# Designing a minibinder against a type III secretion system protein

An exposed strand edge asks for backbone hydrogen bonds in a precise register, while the hydrophobic patches and polar loops around it each call for different side chains. This site on a type III secretion system protein from Enterobacterales posed both problems to a 64-residue minibinder.

Target sequence: MKYRFVDALNSFLSTEGRQDLINSQLDCHSTIQLELNEAPPINVDLLTNDIILWSNLSECQMGHLEALGHTLLSELLEYTPRNFQVGQPALSFMDNTLVLSAVMREEAMNDSQLFADSLNEFYERSHRLTTLLTA

Starting binder: SARPFLPDLRIILYVKMPEDEAEAKARAMGLSRVEEPAEEGVRVEFRSASGRIELRVRPLPPAQ

Backbone model:
Amino acid sequence: MKYRFVDALNSFLSTEGRQDLINSQLDCHSTIQLELNEAPPINVDLLTNDIILWSNLSECQMGHLEALGHTLLSELLEYTPRNFQVGQPALSFMDNTLVLSAVMREEAMNDSQLFADSLNEFYERSHRLTTLLTA
Amino acid sequence: SARPFLPDLRIILYVKMPEDEAEAKARAMGLSRVEEPAEEGVRVEFRSASGRIELRVRPLPPAQ
């Protein structure tokens, strides 16, 4: 599975004309971070058989989190994932940090469009939640 | 394709390995050593000429 992620990423980058980001020495023994504009970096965890995307959205005190509770709950209840299972991307609170995480579907490793759609969905969700947290 | 994340995408590799192995890997990747890593917990950092690909080295866990 983890070897397929690197191949899928390189295939996606090739189809998007970003050969400048393709590197033959990218491997499954490293943690891959995708740094983006206008959203937190996406970390790719390849330590298990699952391909886990995760991002630190914001450091947050519990009192601030409680103040945003109704807004966050409404946002989470209204969301229907397209490229992830029910309940994902999931929002967690760990060590005073809100963390967004999701598991990429296996079929996304074999289809550059599904791969791209999955990354784009995670990015847009991250951007939206970060916006709500700073409003 | 309307992929708003793609134009400024950078790829960062985090590894835990001895510094000499990291230097060999960085050379194979065409990366140059950065004089001072900016991130806490990173011992050495390497970067492509464009700045879009980076290798960041974290220390190995202590031997048991």
């Amino acid at each position: 599975m983890k070897y397929r992620f690197v191949d899928a990423l390189n295939s996606f980058l090739s189809t998007e004309g970003r050969q400048d980001l393709i590197n033959s020495q990218l491997d499954c023994h490293s943690t891959i971070q995708l740094e983006l504009n206008e959203a937190p970096p996406i970390n790719v965890d390849l330590l298990t058989n699952d391909i886990i995307l995760w991002s630190n959205l914001s450091e947050c005190q519990m009192g601030h989190l409680e103040a945003l509770g109704h807004t966050l709950l409404s946002e989470l209840l209204e969301y229907t994932p397209r490229n992830f299972q029910v309940g994902q991307p999931a929002l967690s609170f760990m060590d005073n940090t809100l963390v967004l995480s999701a598991v990429m579907r296996e079929e996304a490793m074999n289809d550059s469009q599904l791969f791209a759609d999955s990354l784009n969905e995670f990015y847009e969700r991250s951007h939206r939640l970060t916006t709500l947290l700073t409003a | 394709s309307a992929r708003p994340f793609l134009p400024d995408l950078r790829i960062i590799l985090y590894v835990k390995m001895p510094e000499d192995e990291a230097e060999a890997k960085a050379r194979a990747m065409g990366l140059s050593r950065v004089e001072e890593p900016a991130e806490e917990g990173v011992r050495v950092e390497f970067r492509s000429a464009s700045g879009r690909i980076e290798l960041r080295v974290r220390p190995l866990p202590p031997a048991q």

All structures were modelled, and each outcome came from comparing predicted interfaces, with nothing measured experimentally. Each trial made swaps in the working design, meaning the best binder up to that point. Residues belong to the binder unless assigned to the target.

## Trial 1: M29I and I53V

Swapping M29I in helix 1 and I53V in strand 4 ranked the binder lower than the start. M29 had rested against target N23 and Q25, whereas isoleucine only grazed target N23 and S24. V53 still met target L21. The branched side chain at 29 may have lacked reach, though neither swap was tested alone.

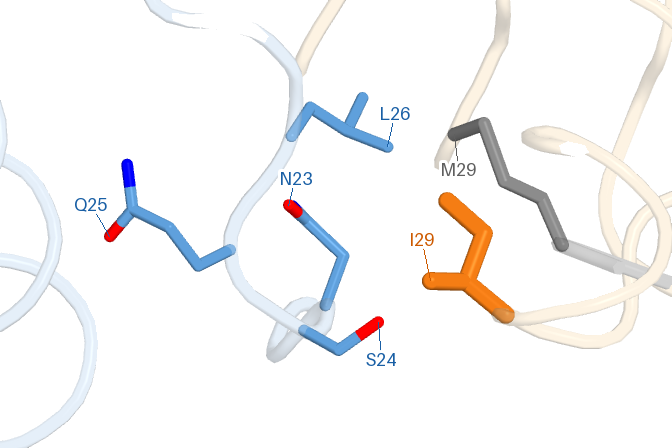
M29I, with the old side chain in gray, the new one in orange and target N23, S24, Q25 and L26 in blue. Only one of the repeated predictions is pictured each time, with dashes for its possible hydrogen bonds; some don't hold up in repeat predictions, and the text doesn't count them.

## Trial 2: K25R and R52L

K25R in helix 1 and R52L in a loop left predicted affinity about the same and were not kept. Arginine preserved the salt bridge to target D27 but lost lysine's hydrogen bond to the target Q25 backbone. L52 lay against target D20 and L21 and removed a positive charge near target R18. A gain and a loss may have cancelled.

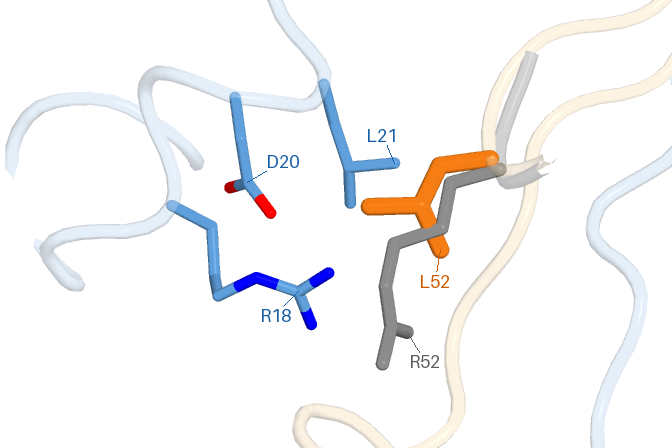
R52L beside target R18, D20 and L21.

## Trial 3: R3L and L13N

The predicted effect of R3L in the N-terminal loop and L13N in strand 1 was positive, and both entered the working design. Leucine at 13 had simply leaned on target L26 and S30. Asparagine stayed against target L26 while hydrogen bonding to target S30 and the backbone of target D27 and T31, so its amide appeared well suited to this polar recess.

At position 3, leucine gave up a salt bridge to target D117 and reached the aromatic ring of target F12. Either swap, or both, could have produced the gain.

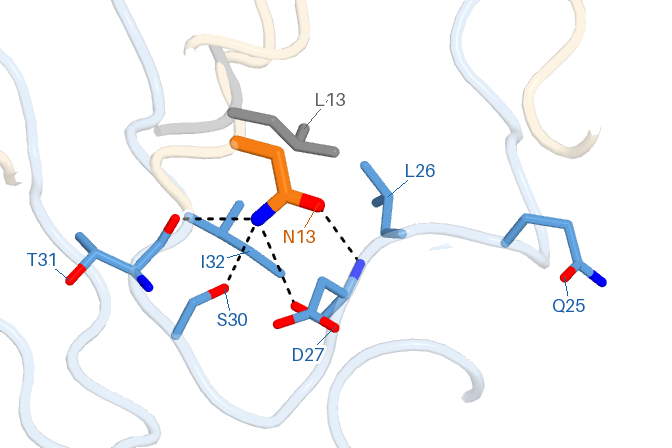
L13N among target L26, D27, S30 and T31.

## Trial 4: Y14S and A28N

With Y14S in strand 1 and A28N in helix 1, the binder ranked far lower. Serine retained the backbone pairing with target T31, but tyrosine's contact with target Q33 and a backbone hydrogen bond to target S30 disappeared. Position 28 had hardly engaged the target and now made no stable contact. Loss of the ring was a plausible cause, though it was not isolated.

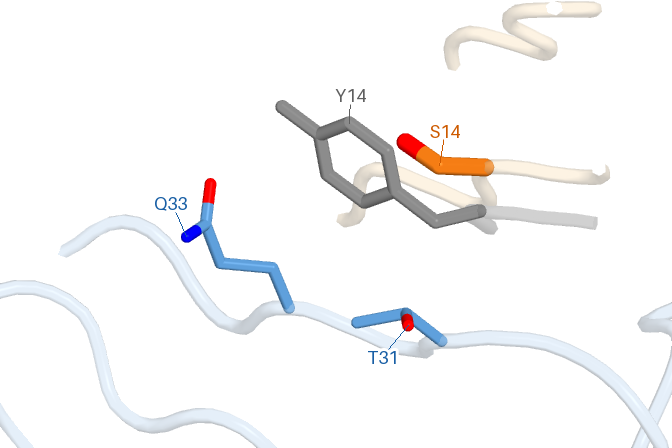
Y14S with target T31 and Q33.

## Trial 5: L9H and A28T

L9H, just before strand 1, and A28T in helix 1 were expected to reduce affinity sharply. Binder L9 had sat against target L21 and L34, while A28 only brushed target Q25. The variant could not be placed reliably, leaving its contacts unknown. A polar imidazole may have been a poor neighbour for those leucines.

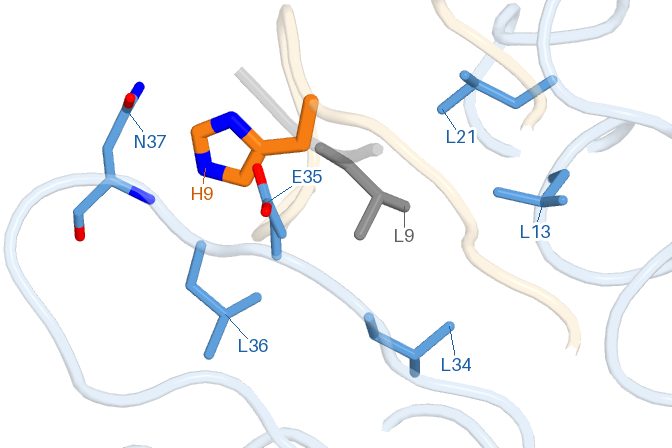
L9H near target L21, L34 and L36.

## Trial 6: V15T and L60F

Combining V15T in strand 1 with L60F in the C-terminal loop had a strongly negative predicted effect. V15 had contacted target D27, and L60 had lain against target N43 and W54. No dependable binding geometry emerged, so contacts could not show whether the new hydroxyl or the larger ring was responsible.

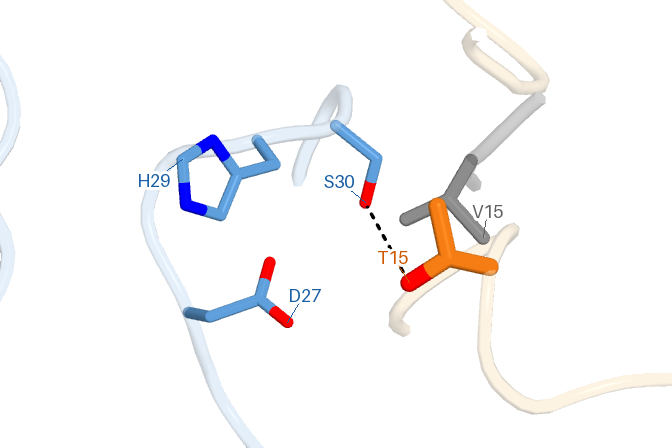
V15T beside target D27, H29 and S30.

## Trial 7: K25N and R52V

The variant carrying K25N and R52V ranked far below the working design. K25 had reached from helix 1 to target Q25 and D27, and loop residue R52 had touched target L21. The shorter replacements may have failed to span those gaps, but the modelled complex was too uncertain to tell.

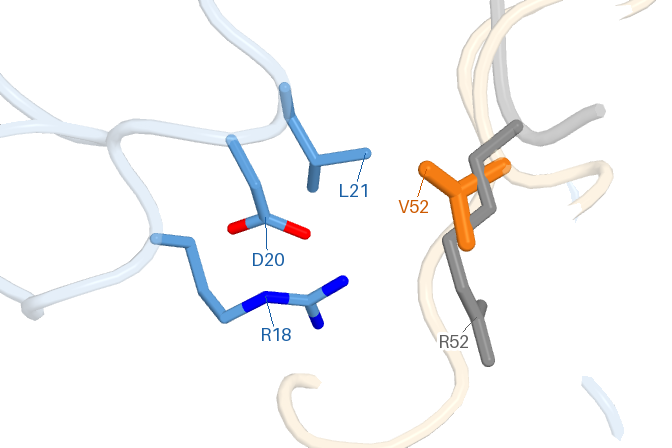
R52V with target R18, D20 and L21.

## Trial 8: S1G and R10P

S1G at the N-terminus and R10P in strand 1 were expected to reduce affinity greatly. S1 had only skimmed target E16, whereas R10 had held target E35 through both backbone pairing and a salt bridge. Proline has neither a backbone NH nor a charge, which could explain why the variant found no convincing placement.

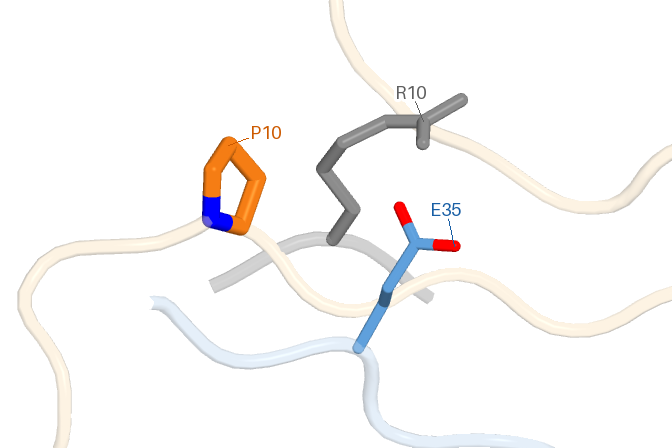
R10P near target E35, with the variant laid onto the earlier design's pose.

## Trial 9: N13R and Q64I

For N13R in strand 1 and Q64I at the C-terminus, the predicted effect was strongly negative. Q64 had been marginal to the interface, while N13 had hydrogen bonded to target D27, S30 and T31. Arginine was perhaps too long for that recess, although the binder's position was too doubtful to confirm this.

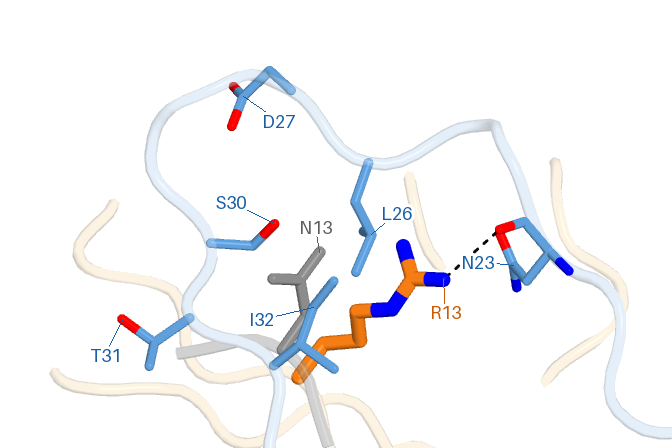
N13R among target L26, D27, S30 and T31.

## Trial 10: M29L and Q64K

M29L and Q64K together ranked much lower. From helix 1, M29 had nestled against target N23, Q25 and L26, with a backbone hydrogen bond to the first of these. Neither L29 nor the terminal K64 held a lasting contact, and N13 lost its bond to the target T31 backbone. As in trial 1, flexible methionine may have fitted this target loop better than a branched residue.

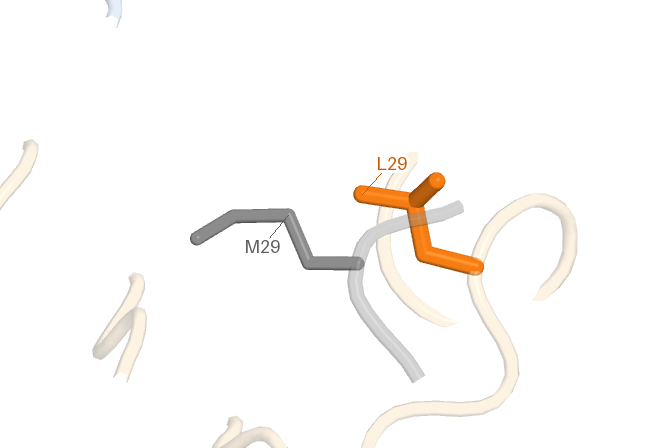
M29L, with the old binder laid onto the new pose and no target residue close enough to draw.

## Trial 11: S1D and L9I

S1D and L9I, both in the N-terminal loop, were predicted to be roughly neutral and were not adopted. D1 made no consistent contact. Isoleucine stayed on target L34 and exchanged target L21 for target L36, while neighbouring D8 lost its hydrogen bond to target N37. Position 9 seemed to tolerate another aliphatic shape.

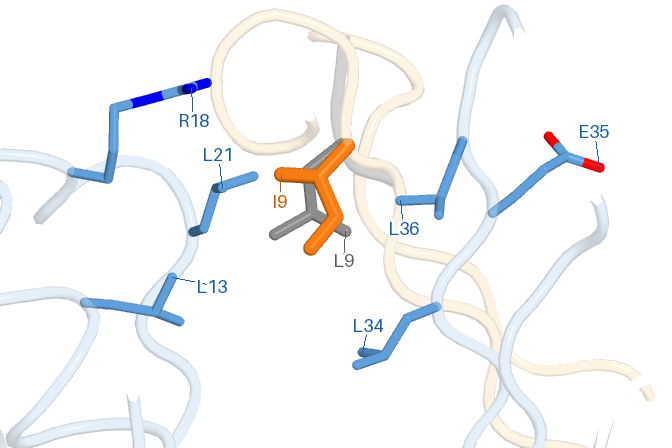
L9I near target L21, L34 and L36.

## Trial 12: I12L and K25A

A large drop in affinity was predicted for I12L in strand 1 with K25A in helix 1. I12 had paired its backbone with target Q33 and rested on target E35, and K25 had hydrogen bonded to target Q25. The variant had no trustworthy docked arrangement. Leucine's weaker preference for strands and the loss of lysine's amine were both possible causes.

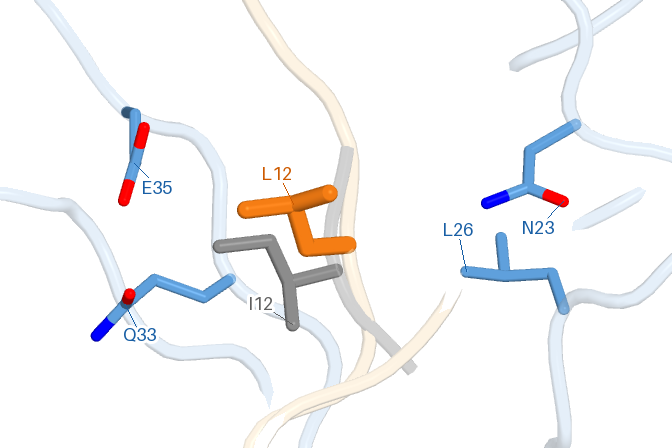
I12L with target N23, L26, Q33 and E35.

## Trial 13: K25M and A63R

K25M in helix 1 and A63R in the C-terminal tail had a negative predicted effect. Methionine still touched target D27 but could not donate lysine's hydrogen bond to the target Q25 backbone. R63 found no stable partner where alanine had grazed target N56 and V99, and L60 left target N43 and W54. Either region could have accounted for the decline.

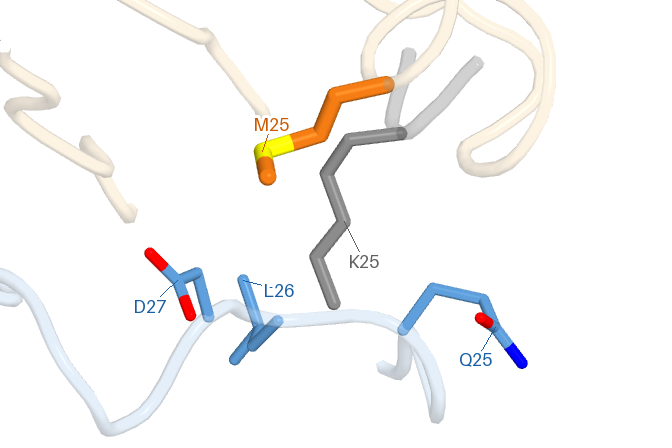
K25M beside target Q25, L26 and D27.

## Trial 14: D8T and I12Y

The binder ranked far lower with D8T in the N-terminal loop and I12Y in strand 1. Tyrosine kept the strand pairing and added hydrogen bonds to target Q33 and E35. However, T8 lacked aspartate's hydrogen bond to target N37, and N13, Y14 and V15 each lost a contact. The new bonds apparently did not make up for disturbances on either side.

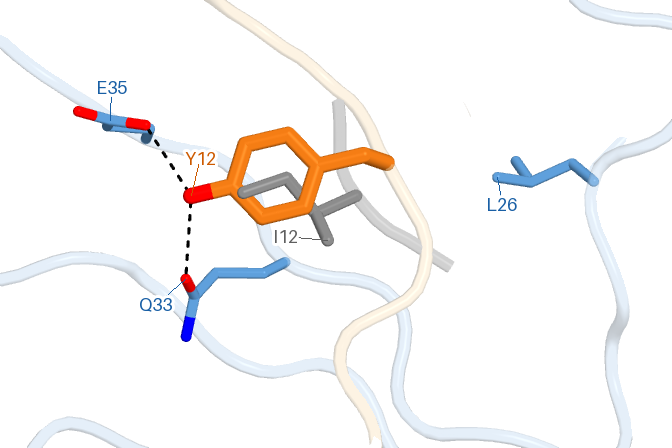
I12Y with target L26, Q33 and E35.

## Trial 15: N13M and M29R

N13M and M29R were expected to reduce affinity substantially. In strand 1, M13 touched target L26 but made none of asparagine's hydrogen bonds. In helix 1, R29 retained only the contact with target Q25. Both swaps thinned the contacts with the same target loop, so their shares of the loss could not be separated.

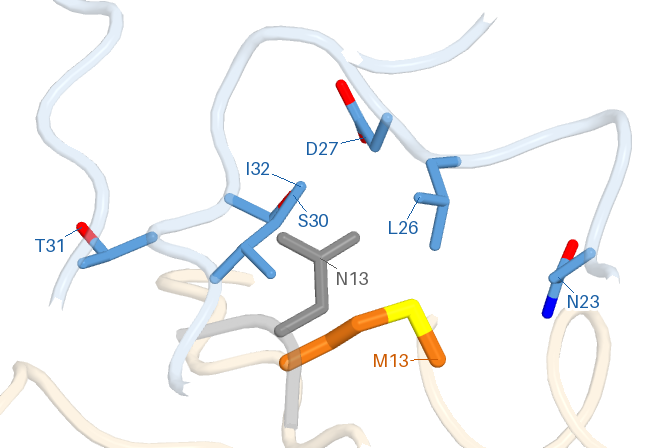
N13M among target L26, D27, S30 and T31.

## Trial 16: R10K and L60F

R10K in strand 1 and L60F in the C-terminal loop left the ranking essentially unchanged, and neither was carried forward. Lysine reproduced arginine's backbone pairing and salt bridge with target E35. Phenylalanine remained on target N43 and W54 and also reached target T31. Its acceptance here pointed to V15T as the likelier problem in trial 6.

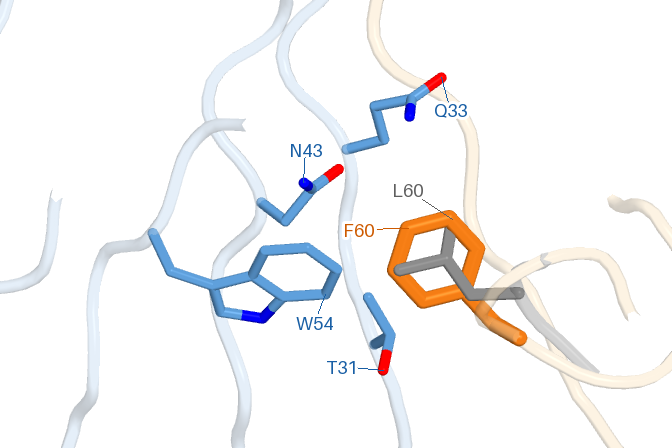
L60F near target T31, Q33, N43 and W54.

## Trial 17: R10E and Q64M

The predicted effect of R10E with Q64M was strongly negative. E10 kept its strand pairing with target E35 but lost the salt bridge and side-chain contact, while the terminal M64 had no regular partner. K25 and M29 also lost hydrogen bonds. Given the tolerance of lysine, placing one carboxylate opposite another was the probable cause.

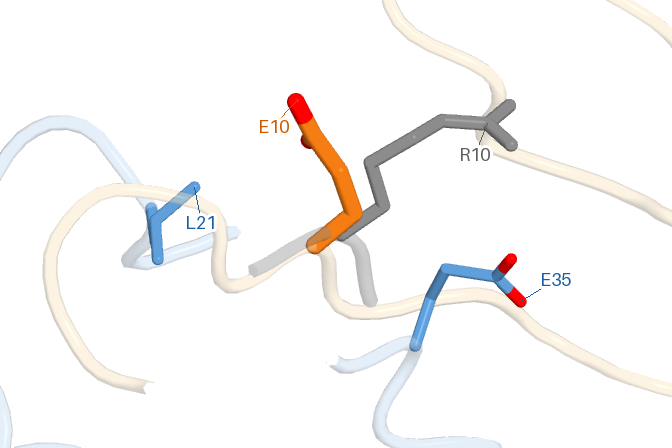
R10E with target L21 and E35.

## Trial 18: F5L and L9A

F5L and L9A, both in the N-terminal loop, were expected to enhance affinity and joined the working design. F5 had contacted target F12, L36, L119 and Y123. Leucine stayed on target F12 but shifted to target E16 and R18, making a backbone hydrogen bond to the latter. A9 made only glancing contacts where leucine had met target L21 and L34.

Elsewhere in the loop, L3 reached target L36, and S1 and L3 gained backbone hydrogen bonds to target E124 and N120, respectively, while L6 left target F12 and E16. The smaller side chains may have let the loop settle differently, but neither swap could be credited alone.

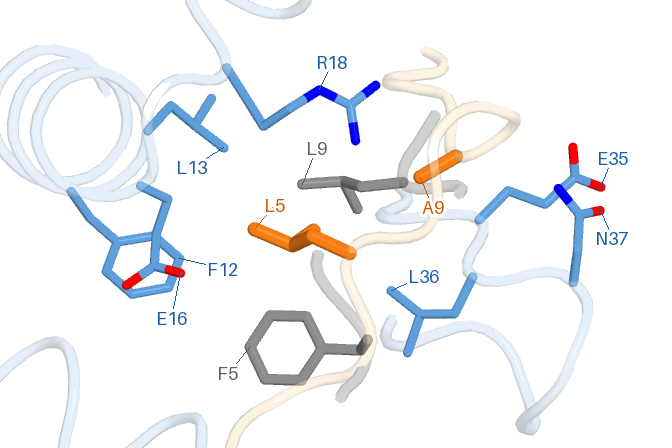
F5L and L9A with target F12, E16, R18, L36 and N37.

## The final design

The best design carried R3L, F5L, L9A and L13N. It ranked far higher than the start, and its interface was predicted with confidence.

Final binder: SALPLLPDARIINYVKMPEDEAEAKARAMGLSRVEEPAEEGVRVEFRSASGRIELRVRPLPPAQ

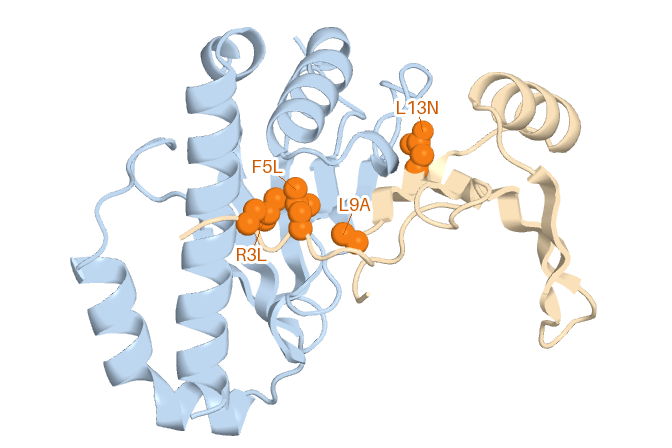
The final complex, with the target in pale blue, the binder in pale orange and side chains that differ from the start as orange spheres.

## What this target wants from a binder

The predictions favored a strand whose positions 10, 12 and 14 paired with the backbone of target E35, Q33 and T31. Along it, they suggested arginine or lysine at 10 and a compact hydrogen-bonding asparagine at 13, supported by I11, I12, Y14 and V15. From helix 1, a long, positively charged residue at 25 and methionine at 29 suited the target loop spanning N23 to D27.

In the N-terminal loop, the favored combination placed leucines at 3 and 5 around target F12, aspartate at 8 against target N37, and alanine at 9. Leucine or phenylalanine at 60 covered target W54.

Because swaps came in pairs, these single-position preferences remained inferences. The predictions argued against proline or an acid at 10, long side chains at 13, histidine at 9, serine at 14, uncharged residues at 25, and the replacements tried at 12, 15 and 29.